Substitutions in a minibinder against an anti-sigma F factor antagonist

The target is the anti-sigma F factor antagonist from Proteinivoraceae.

Target sequence: MFVNLKYVDKFLIVQVKGELDHHTAEEIKNSVMKELEKEIAINLIIDFSGLKFMDSSGIGMILGRYKEVQKLGGKMAITGLNNTVEKIIKLSGIQKIIGVYKTAEEAIANLKEEK

Starting binder sequence: MEEVQEKLLKTLVEGPDDEMDGAVKAFFNFLEIAQTKDEEKRKKLLEESEKLKEEAPEEYKERFKEMLEKFKEIIEEYDQ

Modelled complex:
């Protein structure tokens, strides 16, 4: 599992690569929370374009970050879903509360237009 | 079905600690319960969800129990 983090304006962009399971979900959570605690960004985008697989632990990780971003008053999106990951996202219904976009740039543009 | 999915998801989000894999697995079990008429399959999924509650850390068991009770209520309303 590889996690890359960068900032664009008030957005923390998290790029994940590999497989998302119980162990790797904890790694992503810790990395994201460490950056969010700095209060540089209040908005979060998780880019899954490098992800091959995700189990239910990935859903928990996403929802946990959503709750924390809401506490900050920020907005959250996920991007780069392949067909396999998209299926579990749609099954969960997360796309109804968290925006799904193709790229981080698209996500930023859409989240900036939201009230 | 989409109404059930939304109600179950809202219950999960407001439920126990978001880092509990058991809660998410129980959520997916109940989504599957909502989609099937097979009573044997429903029974197995309910039993698995009770085991997940029993395996939860002690500090979260009461909230897990409350979550499962709400999941069951949602399914009962949907079945009608």
């Amino acid at each position: 599992m590889f996690v890359n983090l960068k900032y664009v304006d008030k957005f923390l962009i998290v790029q994940v690569k590999g497989e998302l399971d119980h162990h790797t979900a904890e790694e992503i959570k810790n990395s994201v929370m460490k950056e969010l605690e700095k209060e540089i960004a209040i908005n979060l985008i998780i880019d899954f374009s490098g992800l091959k697989f995700m189990d239910s632990s990935g859903i928990g990780m996403i929802l946990g970050r959503y709750k924390e971003v809401q506490k900050l008053g920020g907005k959250m999106a996920i991007t780069g879903l392949n067909n396999t990951v998209e299926k579990i996202i749609k099954l969960s219904g997360i796309q109804k509360i968290i925006g799904v976009y193709k790229t981080a740039e698209e996500a930023i543009a859409n989240l900036k237009e939201e009230k | 079905m989409e109404e059930v999915q939304e109600k179950l998801l809202k219950t999960l989000v407001e439920g126990p600690d978001d880092e509990m894999d058991g809660a998410v697995k129980a959520f997916f079990n109940f989504l599957e319960i909502a989609q099937t008429k097979d009573e044997e399959k429903r029974k197995k999924l309910l039993e698995e969800s009770e085991k997940l509650k029993e395996e939860a850390p002690e500090e979260y068991k009461e909230r897990f129990k409350e979550m499962l009770e709400k999941f069951k209520e949602i399914i009962e309303e949907y079945d009608q």

All structures and binding effects here are computed estimates, which only experiments could confirm.

Problem: How does the starting binder respond to Leu12→Phe and Val13→Ala, both in helix 1?

Solution: Computed binding goes down sharply, and the mutant cannot be placed reliably on the target. Both original side chains rest against target Leu63, and binder Val13 also meets target Lys67. Enlarging one while shrinking its neighbour may spoil that fit, though their effects cannot be separated.

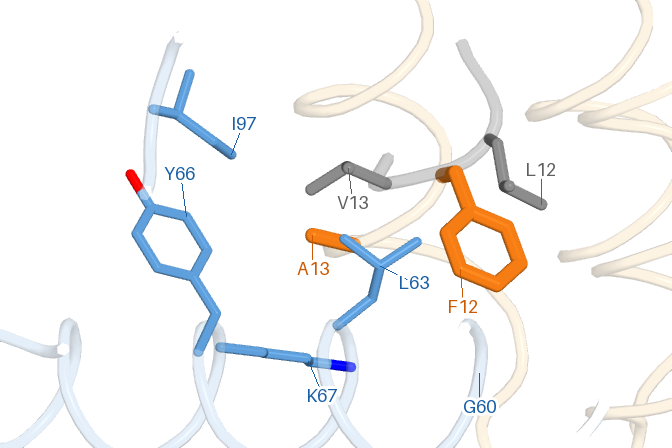
Leu12→Phe and Val13→Ala, with old side chains gray, new ones orange, and target residues including Leu63 and Lys67 blue. Dashes in these pictures mark polar contacts in a single prediction; the text follows the consensus of the predictions, so the two can differ.

Problem: What follows from Asp18→Leu, Glu19→Met and Asp21→Glu in the binder loop after helix 1?

Solution: The mutant is a poorer predicted binder than the start. Binder Asp18 and Glu19 form salt bridges to target Arg65 and Lys29, respectively, and binder Asp21 hydrogen-bonds to target His22 and Ser57. These all disappear. The new leucine lies against target Leu63 and the methionine against target Met61, but such nonpolar contacts apparently do not repay the loss.

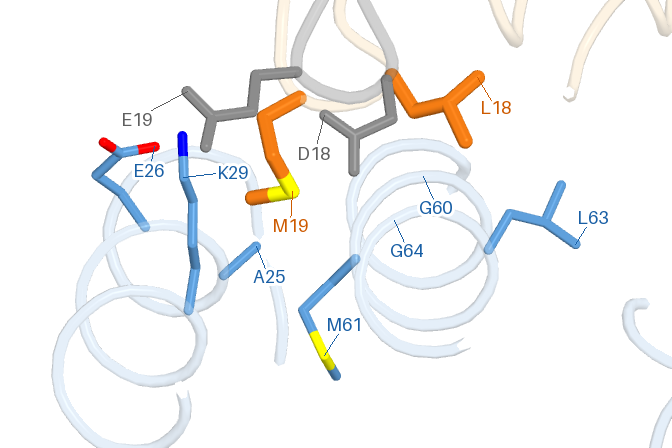
Asp18→Leu and Glu19→Met, with target Lys29, Met61, Leu63 and Gly64.

Problem: What do Val24→Gln and Leu31→Tyr do in binder helix 2?

Solution: They are expected to hurt greatly, leaving no dependable bound structure. In the starting design, Val24 sits against target Ser56 and Ile59, while binder Leu31 only grazes target Leu91 and Ser92. A polar amide beside the isoleucine or an overly bulky ring could be responsible.

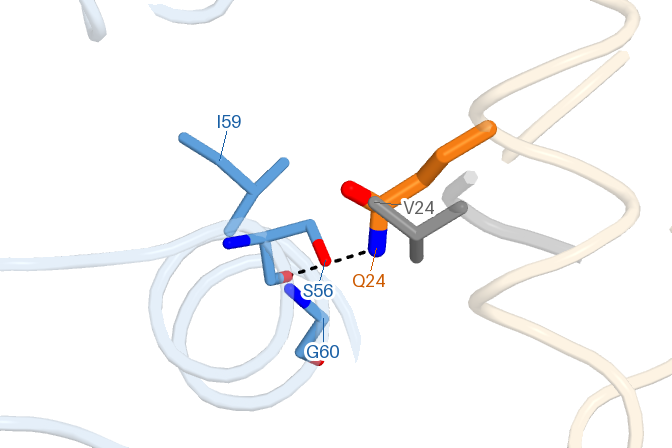
Val24→Gln, with target Ser56, Ile59 and Gly60.

Problem: How does a mutant with Glu2→Asp and Gly15→Tyr, at opposite ends of helix 1, compare with the start?

Solution: It is predicted to bind better and becomes the running best, carrying both substitutions forward. Binder Asp2 keeps the salt bridge to target Lys96 and adds a backbone hydrogen bond, while binder Tyr15 turns a glancing contact with target Lys67 into a backbone hydrogen bond. In the binder loop, Asp17 takes over from Asp18 in pairing with target Arg65, and binder Met20 settles against target Gly60. Neither substitution can be credited alone.

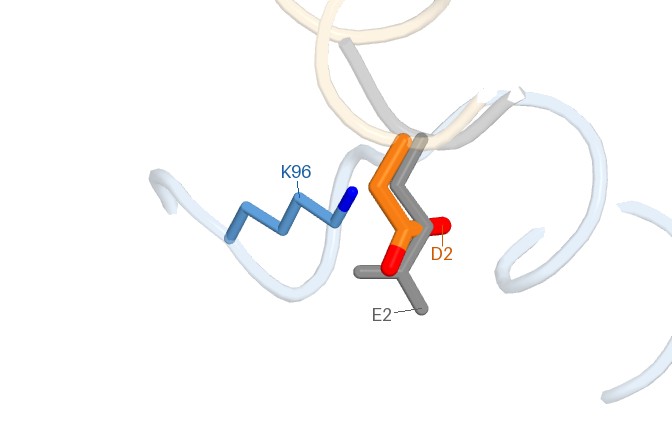
Glu2→Asp, with target Lys96.

Problem: What happens with Met20→Asp in the loop, plus Phe28→Asp and Leu31→Met in helix 2?

Solution: The modelled interaction gets much weaker, and the binder's placement becomes uncertain. In the running best, Met20 touches target Gly60 and Leu63, and binder Phe28 covers a patch including target Ile59 and Leu91. Binder Leu31 is peripheral. Burying carboxylates against such nonpolar surfaces is probably costly.

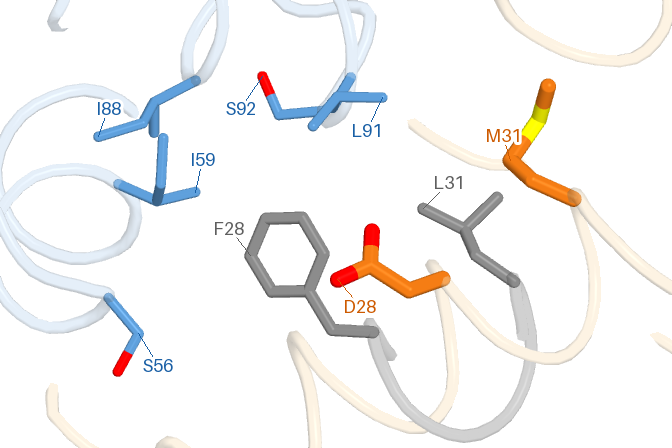
Phe28→Asp and Leu31→Met, with target Ile59, Ile88, Leu91 and Ser92.

Problem: What is the effect of a larger ring in helix 2, through Phe27→Trp?

Solution: Computed binding goes down. The phenylalanine contacts target Ser92, and tryptophan also reaches target Ile59 and Ile94. However, neighbouring binder Phe28 loses target Leu91 and Ser92, and binder Asp2 loses its backbone hydrogen bond. The larger ring seems to gain its contacts by disturbing the surrounding fit.

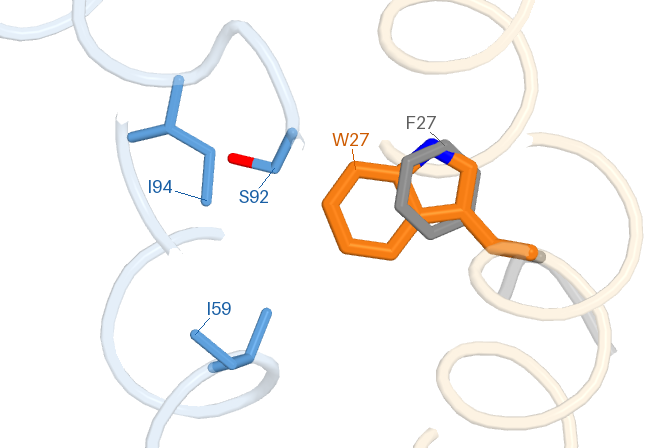
Phe27→Trp, with target Ile59, Ser92 and Ile94.

Problem: How does Leu9→Trp in helix 1 fare?

Solution: This mutant is a far poorer predicted binder, with no trustworthy docked arrangement. Binder Leu9 nestles among target Leu63, Gly93 and Ile97, a space that is probably too tight for a rigid indole.

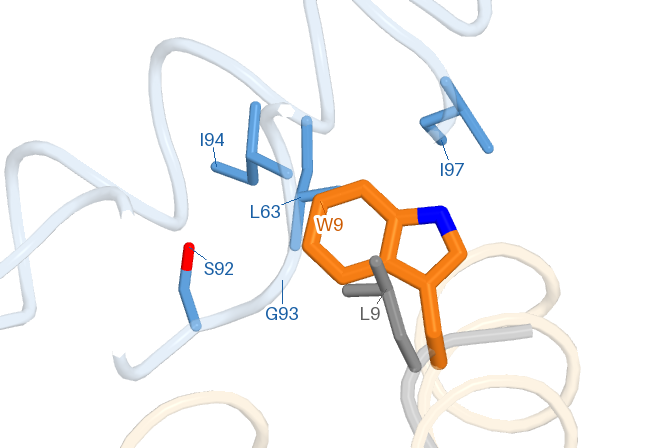
Leu9→Trp, with target Leu63, Gly93, Ile94 and Ile97.

Problem: What comes of Pro16→Phe in the binder loop?

Solution: The modelled interaction gets stronger, and Phe16 joins the running best. Proline only brushes target Lys67, whereas phenylalanine makes a backbone hydrogen bond to it and lies across target Gly60, Leu63 and Gly64. Glycines have no side chain, so they plausibly leave a flat shelf for the ring. Binder Asp18 also regains its salt bridge to target Arg65, although binder Leu9 and Val13 lose touch with target Leu63.

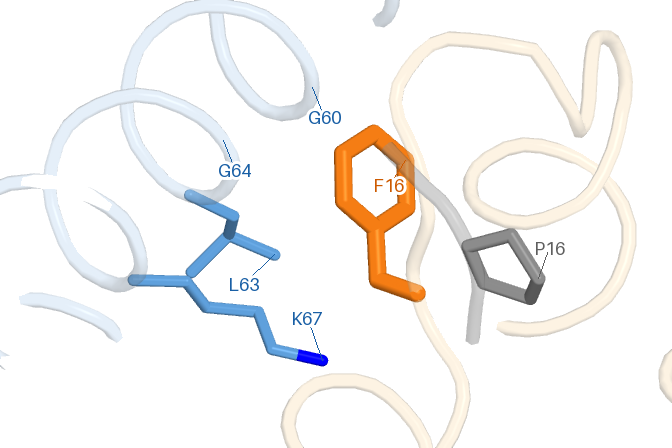
Pro16→Phe, with target Gly60, Leu63, Gly64 and Lys67.

Problem: Does Asp18→Thr, in the same loop, change the prediction?

Solution: It is expected to hurt. The aspartate touches target Lys29 and pairs with target Arg65, while threonine merely skims target Gly64 and Arg65. Losing the charge pair is the likely cause.

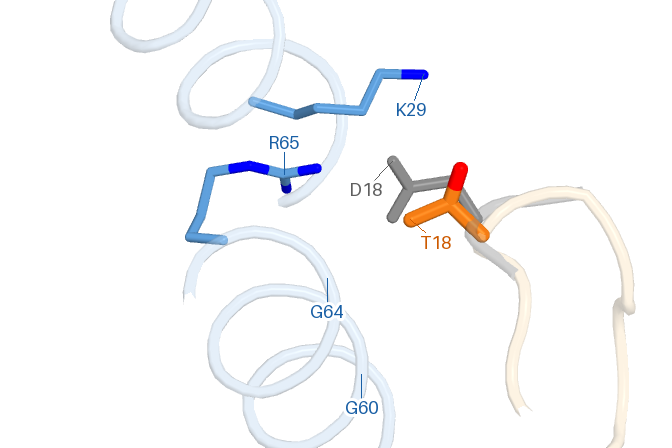
Asp18→Thr, with target Lys29, Gly64 and Arg65.

Problem: What results from Glu14→Asp in helix 1, with Phe16→Gln and Glu19→Asp in the loop?

Solution: The mutant is predicted to bind worse than the running best. Binder Gln16 keeps the backbone hydrogen bond to target Lys67 but leaves the glycine shelf. Binder position 14 loses its own bond to that lysine, and position 19 its faint contact with target Lys29. The missing ring may matter most, but it is not tested alone.

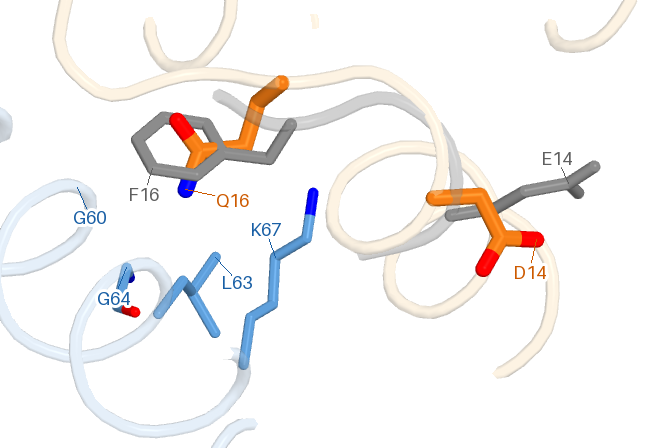
Phe16→Gln and Glu14→Asp, with target Gly60, Leu63, Gly64 and Lys67.

Problem: How do Asp2→Tyr in helix 1, Phe16→Glu in the loop and Leu31→Val in helix 2 act together?

Solution: Computed binding goes down steeply. Binder Tyr2 touches target Lys96 but cannot form the aspartate's salt bridge. Binder Glu16 gains a salt bridge to target Lys67 while abandoning the shelf, and position 31 stays marginal. The new charge pair apparently cannot offset the losses.

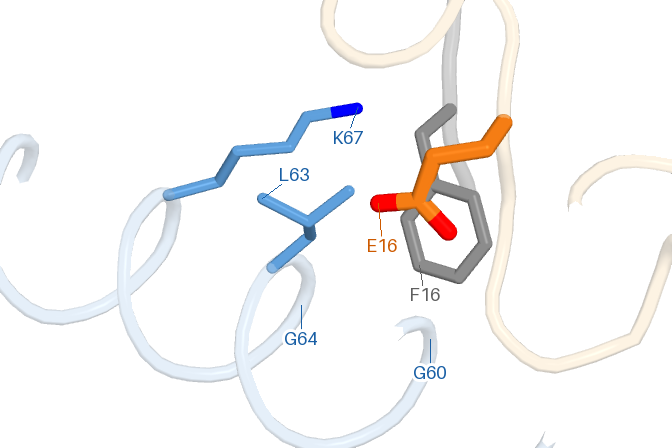
Phe16→Glu, with target Gly60, Leu63, Gly64 and Lys67.

Problem: What about Leu12→Phe in helix 1, combined with Phe16→Lys and Glu19→Gln in the loop?

Solution: The modelled interaction gets weaker, and the contacts do not readily explain why. Binder Phe12 still meets target Leu63, and binder Lys16 covers the shelf, even adding a hydrogen bond to the backbone of target Gly60. Binder position 19 gives up only a slight touch on target Lys29.

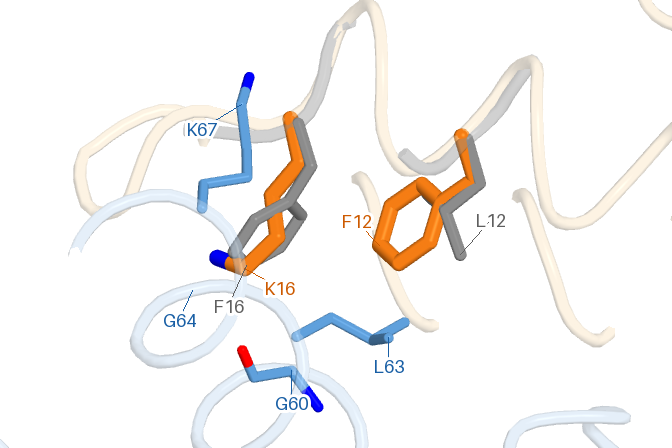
Phe16→Lys and Leu12→Phe, with target Gly60, Leu63, Gly64 and Lys67.

Problem: What does the charge reversal Lys44→Glu do in binder helix 3?

Solution: Computed binding stays about level, and the substitution is not kept. Neither side chain makes lasting contact with the target, which probably explains the indifference.

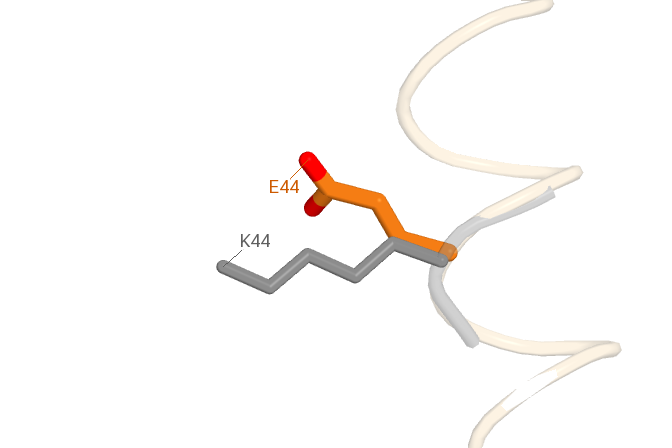
Lys44→Glu, with no target residue near enough to draw.

Problem: How does Pro57→Glu, in a later binder loop, compare with the running best?

Solution: It is predicted to bind about equally well and is not carried forward. This position is off the interface before and after. Elsewhere, binder Glu19 gains a salt bridge to target Lys29, while binder Glu6 stops resting against target Lys96.

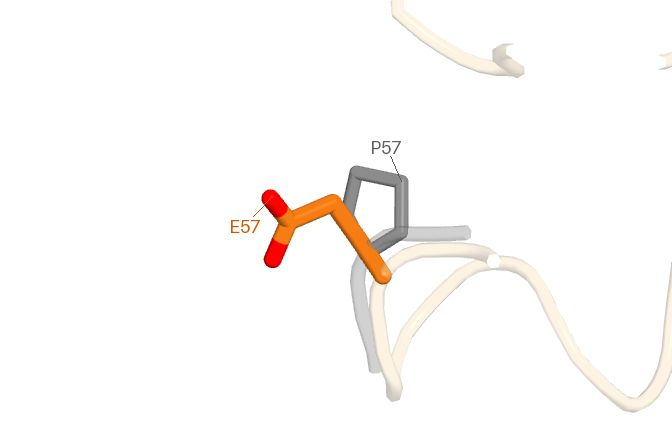
Pro57→Glu, with no target residue close enough to appear.

Problem: What is the outcome of Glu14→Ile in helix 1 with Phe27→Tyr in helix 2?

Solution: The modelled interaction is essentially unchanged, so the running best stands. Binder Ile14 keeps the backbone hydrogen bond to target Lys67, which evidently needs no acidic side chain. Binder Tyr27 stays against target Ser92 and adds a hydrogen bond to its backbone. That gain may be offset as binder Gln5 loses contact with target Lys90, Ser92 and Gly93.

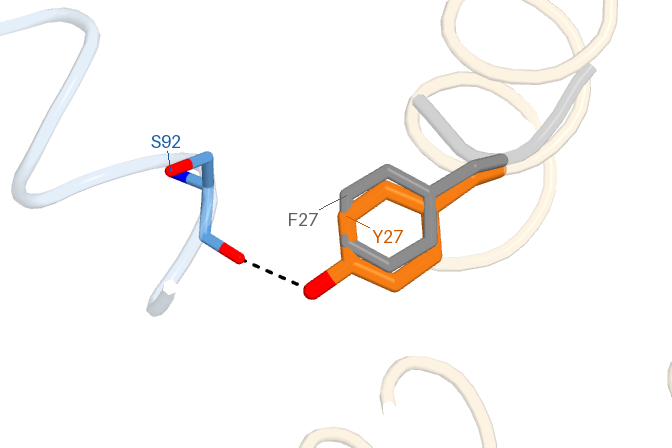
Phe27→Tyr, with target Ser92.

Problem: Where do Gln5→Tyr in helix 1 and Phe27→Leu in helix 2 lead?

Solution: The mutant is predicted to bind much worse. Binder Gln5 hydrogen-bonds to target Lys96 and the backbone of target Lys90 and Leu91, whereas tyrosine finds no stable partner. Binder Leu27 hardly reaches target Ser92, where the ring rests in the running best. Loss of the amide's network probably contributes heavily.

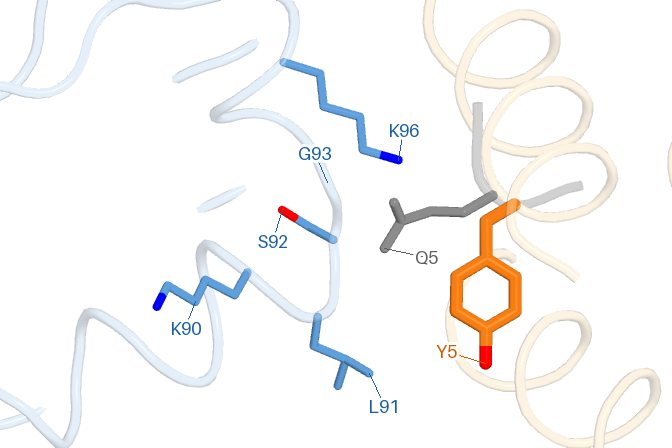
Gln5→Tyr, with target Lys90, Leu91, Ser92, Gly93 and Lys96.

Problem: What happens when Leu9→Asn in helix 1 accompanies Phe16→Leu and Asp18→Trp in the loop?

Solution: The combination is expected to hurt severely, and no convincing complex emerges. It puts a polar group where leucine meets target Ile94 and Ile97, takes the ring off the shelf, and removes the acid paired with target Arg65. Any of these could contribute.

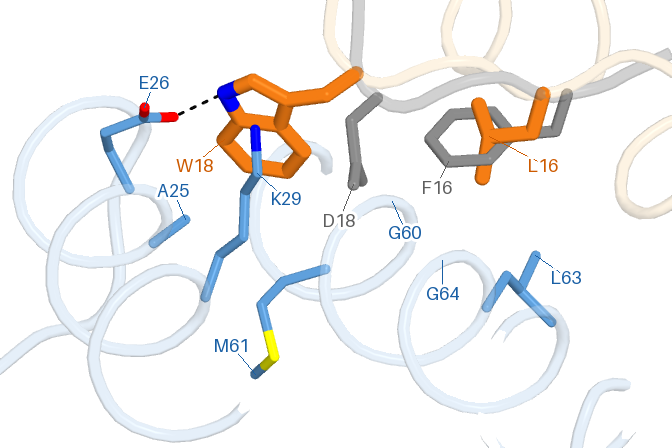
Asp18→Trp and Phe16→Leu, with target Lys29, Gly60, Leu63 and Gly64.

Problem: How does the binder fare with Lys25→Glu and Phe28→Leu in helix 2, plus Glu73→Lys in helix 4?

Solution: Computed binding goes up, and all three substitutions enter the running best. Binder Leu28 keeps only target Ile59 from the phenylalanine's broad patch. Binder Glu25 now grazes target Ser56, and position 73 remains out of contact. Meanwhile, binder Leu9 and Val13 regain target Leu63, and binder Glu19 pairs with target Lys29. The binder may seat better overall, though no single substitution can be credited.

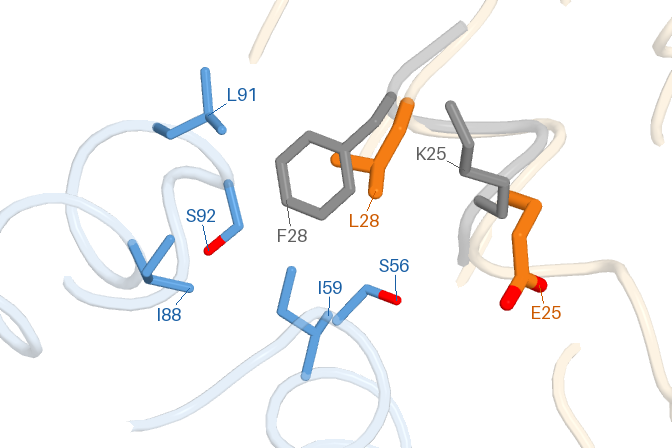
Phe28→Leu and Lys25→Glu, with target Ser56, Ile59, Leu91 and Ser92.

Problem: What does Phe27→Leu do by itself in helix 2 of this running best?

Solution: It gives a poorer predicted binder. Leucine scarcely reaches target Ser92, suggesting that the ring's reach matters. Binder Asp2 and Gln5 also lose hydrogen bonds to target Lys96, and new contacts, such as binder Leu28 with target Leu91, apparently do not compensate.

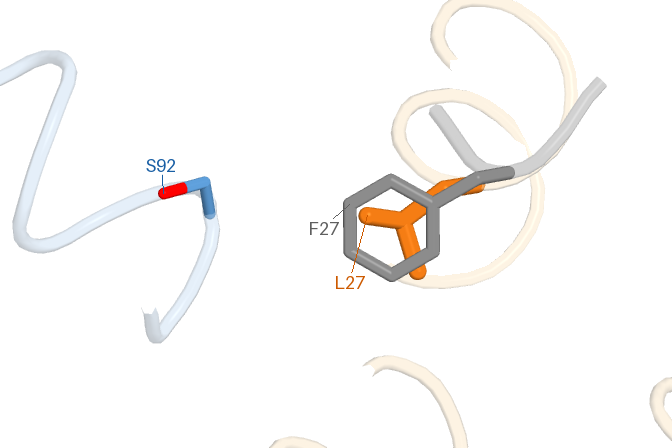
Phe27→Leu, with target Ser92.

The best design overall carries Glu2→Asp, Gly15→Tyr, Pro16→Phe, Lys25→Glu, Phe28→Leu and Glu73→Lys. It is predicted to bind far better than the start, and its interface is modelled with confidence.

Final binder sequence: MDEVQEKLLKTLVEYFDDEMDGAVEAFLNFLEIAQTKDEEKRKKLLEESEKLKEEAPEEYKERFKEMLEKFKKIIEEYDQ

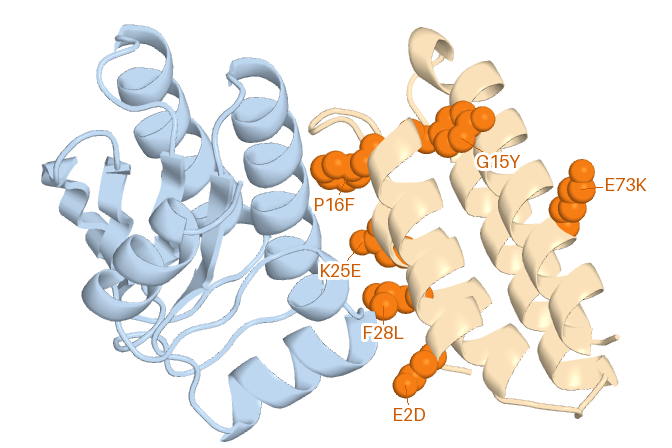
The final complex, with the target pale blue, the binder pale orange, and side chains that differ from the start as orange spheres.

The predictions favor a binder that covers the target's surface around Ile59, Leu63 and Ile97 with well-sized nonpolar groups. In helix 1, that means Leu9, Leu12 and Val13, while binder Phe16 lays a ring over target Gly60 and Gly64. In helix 2, they favor Val24, a nonpolar residue such as leucine at 28, and phenylalanine at 27, where tyrosine also appears tolerated.

Around this core, the predictions favor polar partners: an acid at binder position 2 for target Lys96, binder Gln5 for the backbone of target Lys90 and Leu91, and binder Asp18 and Glu19 for target Arg65 and Lys29. The binder backbone at the end of helix 1 holds target Lys67.

Single substitutions argue against tryptophan at binder position 9 or 27, leucine at 27 and threonine at 18. Combined substitutions suggest, less firmly, avoiding tyrosine at 2 or 5 and polar or charged side chains at 9, 16, 20, 24 and 28.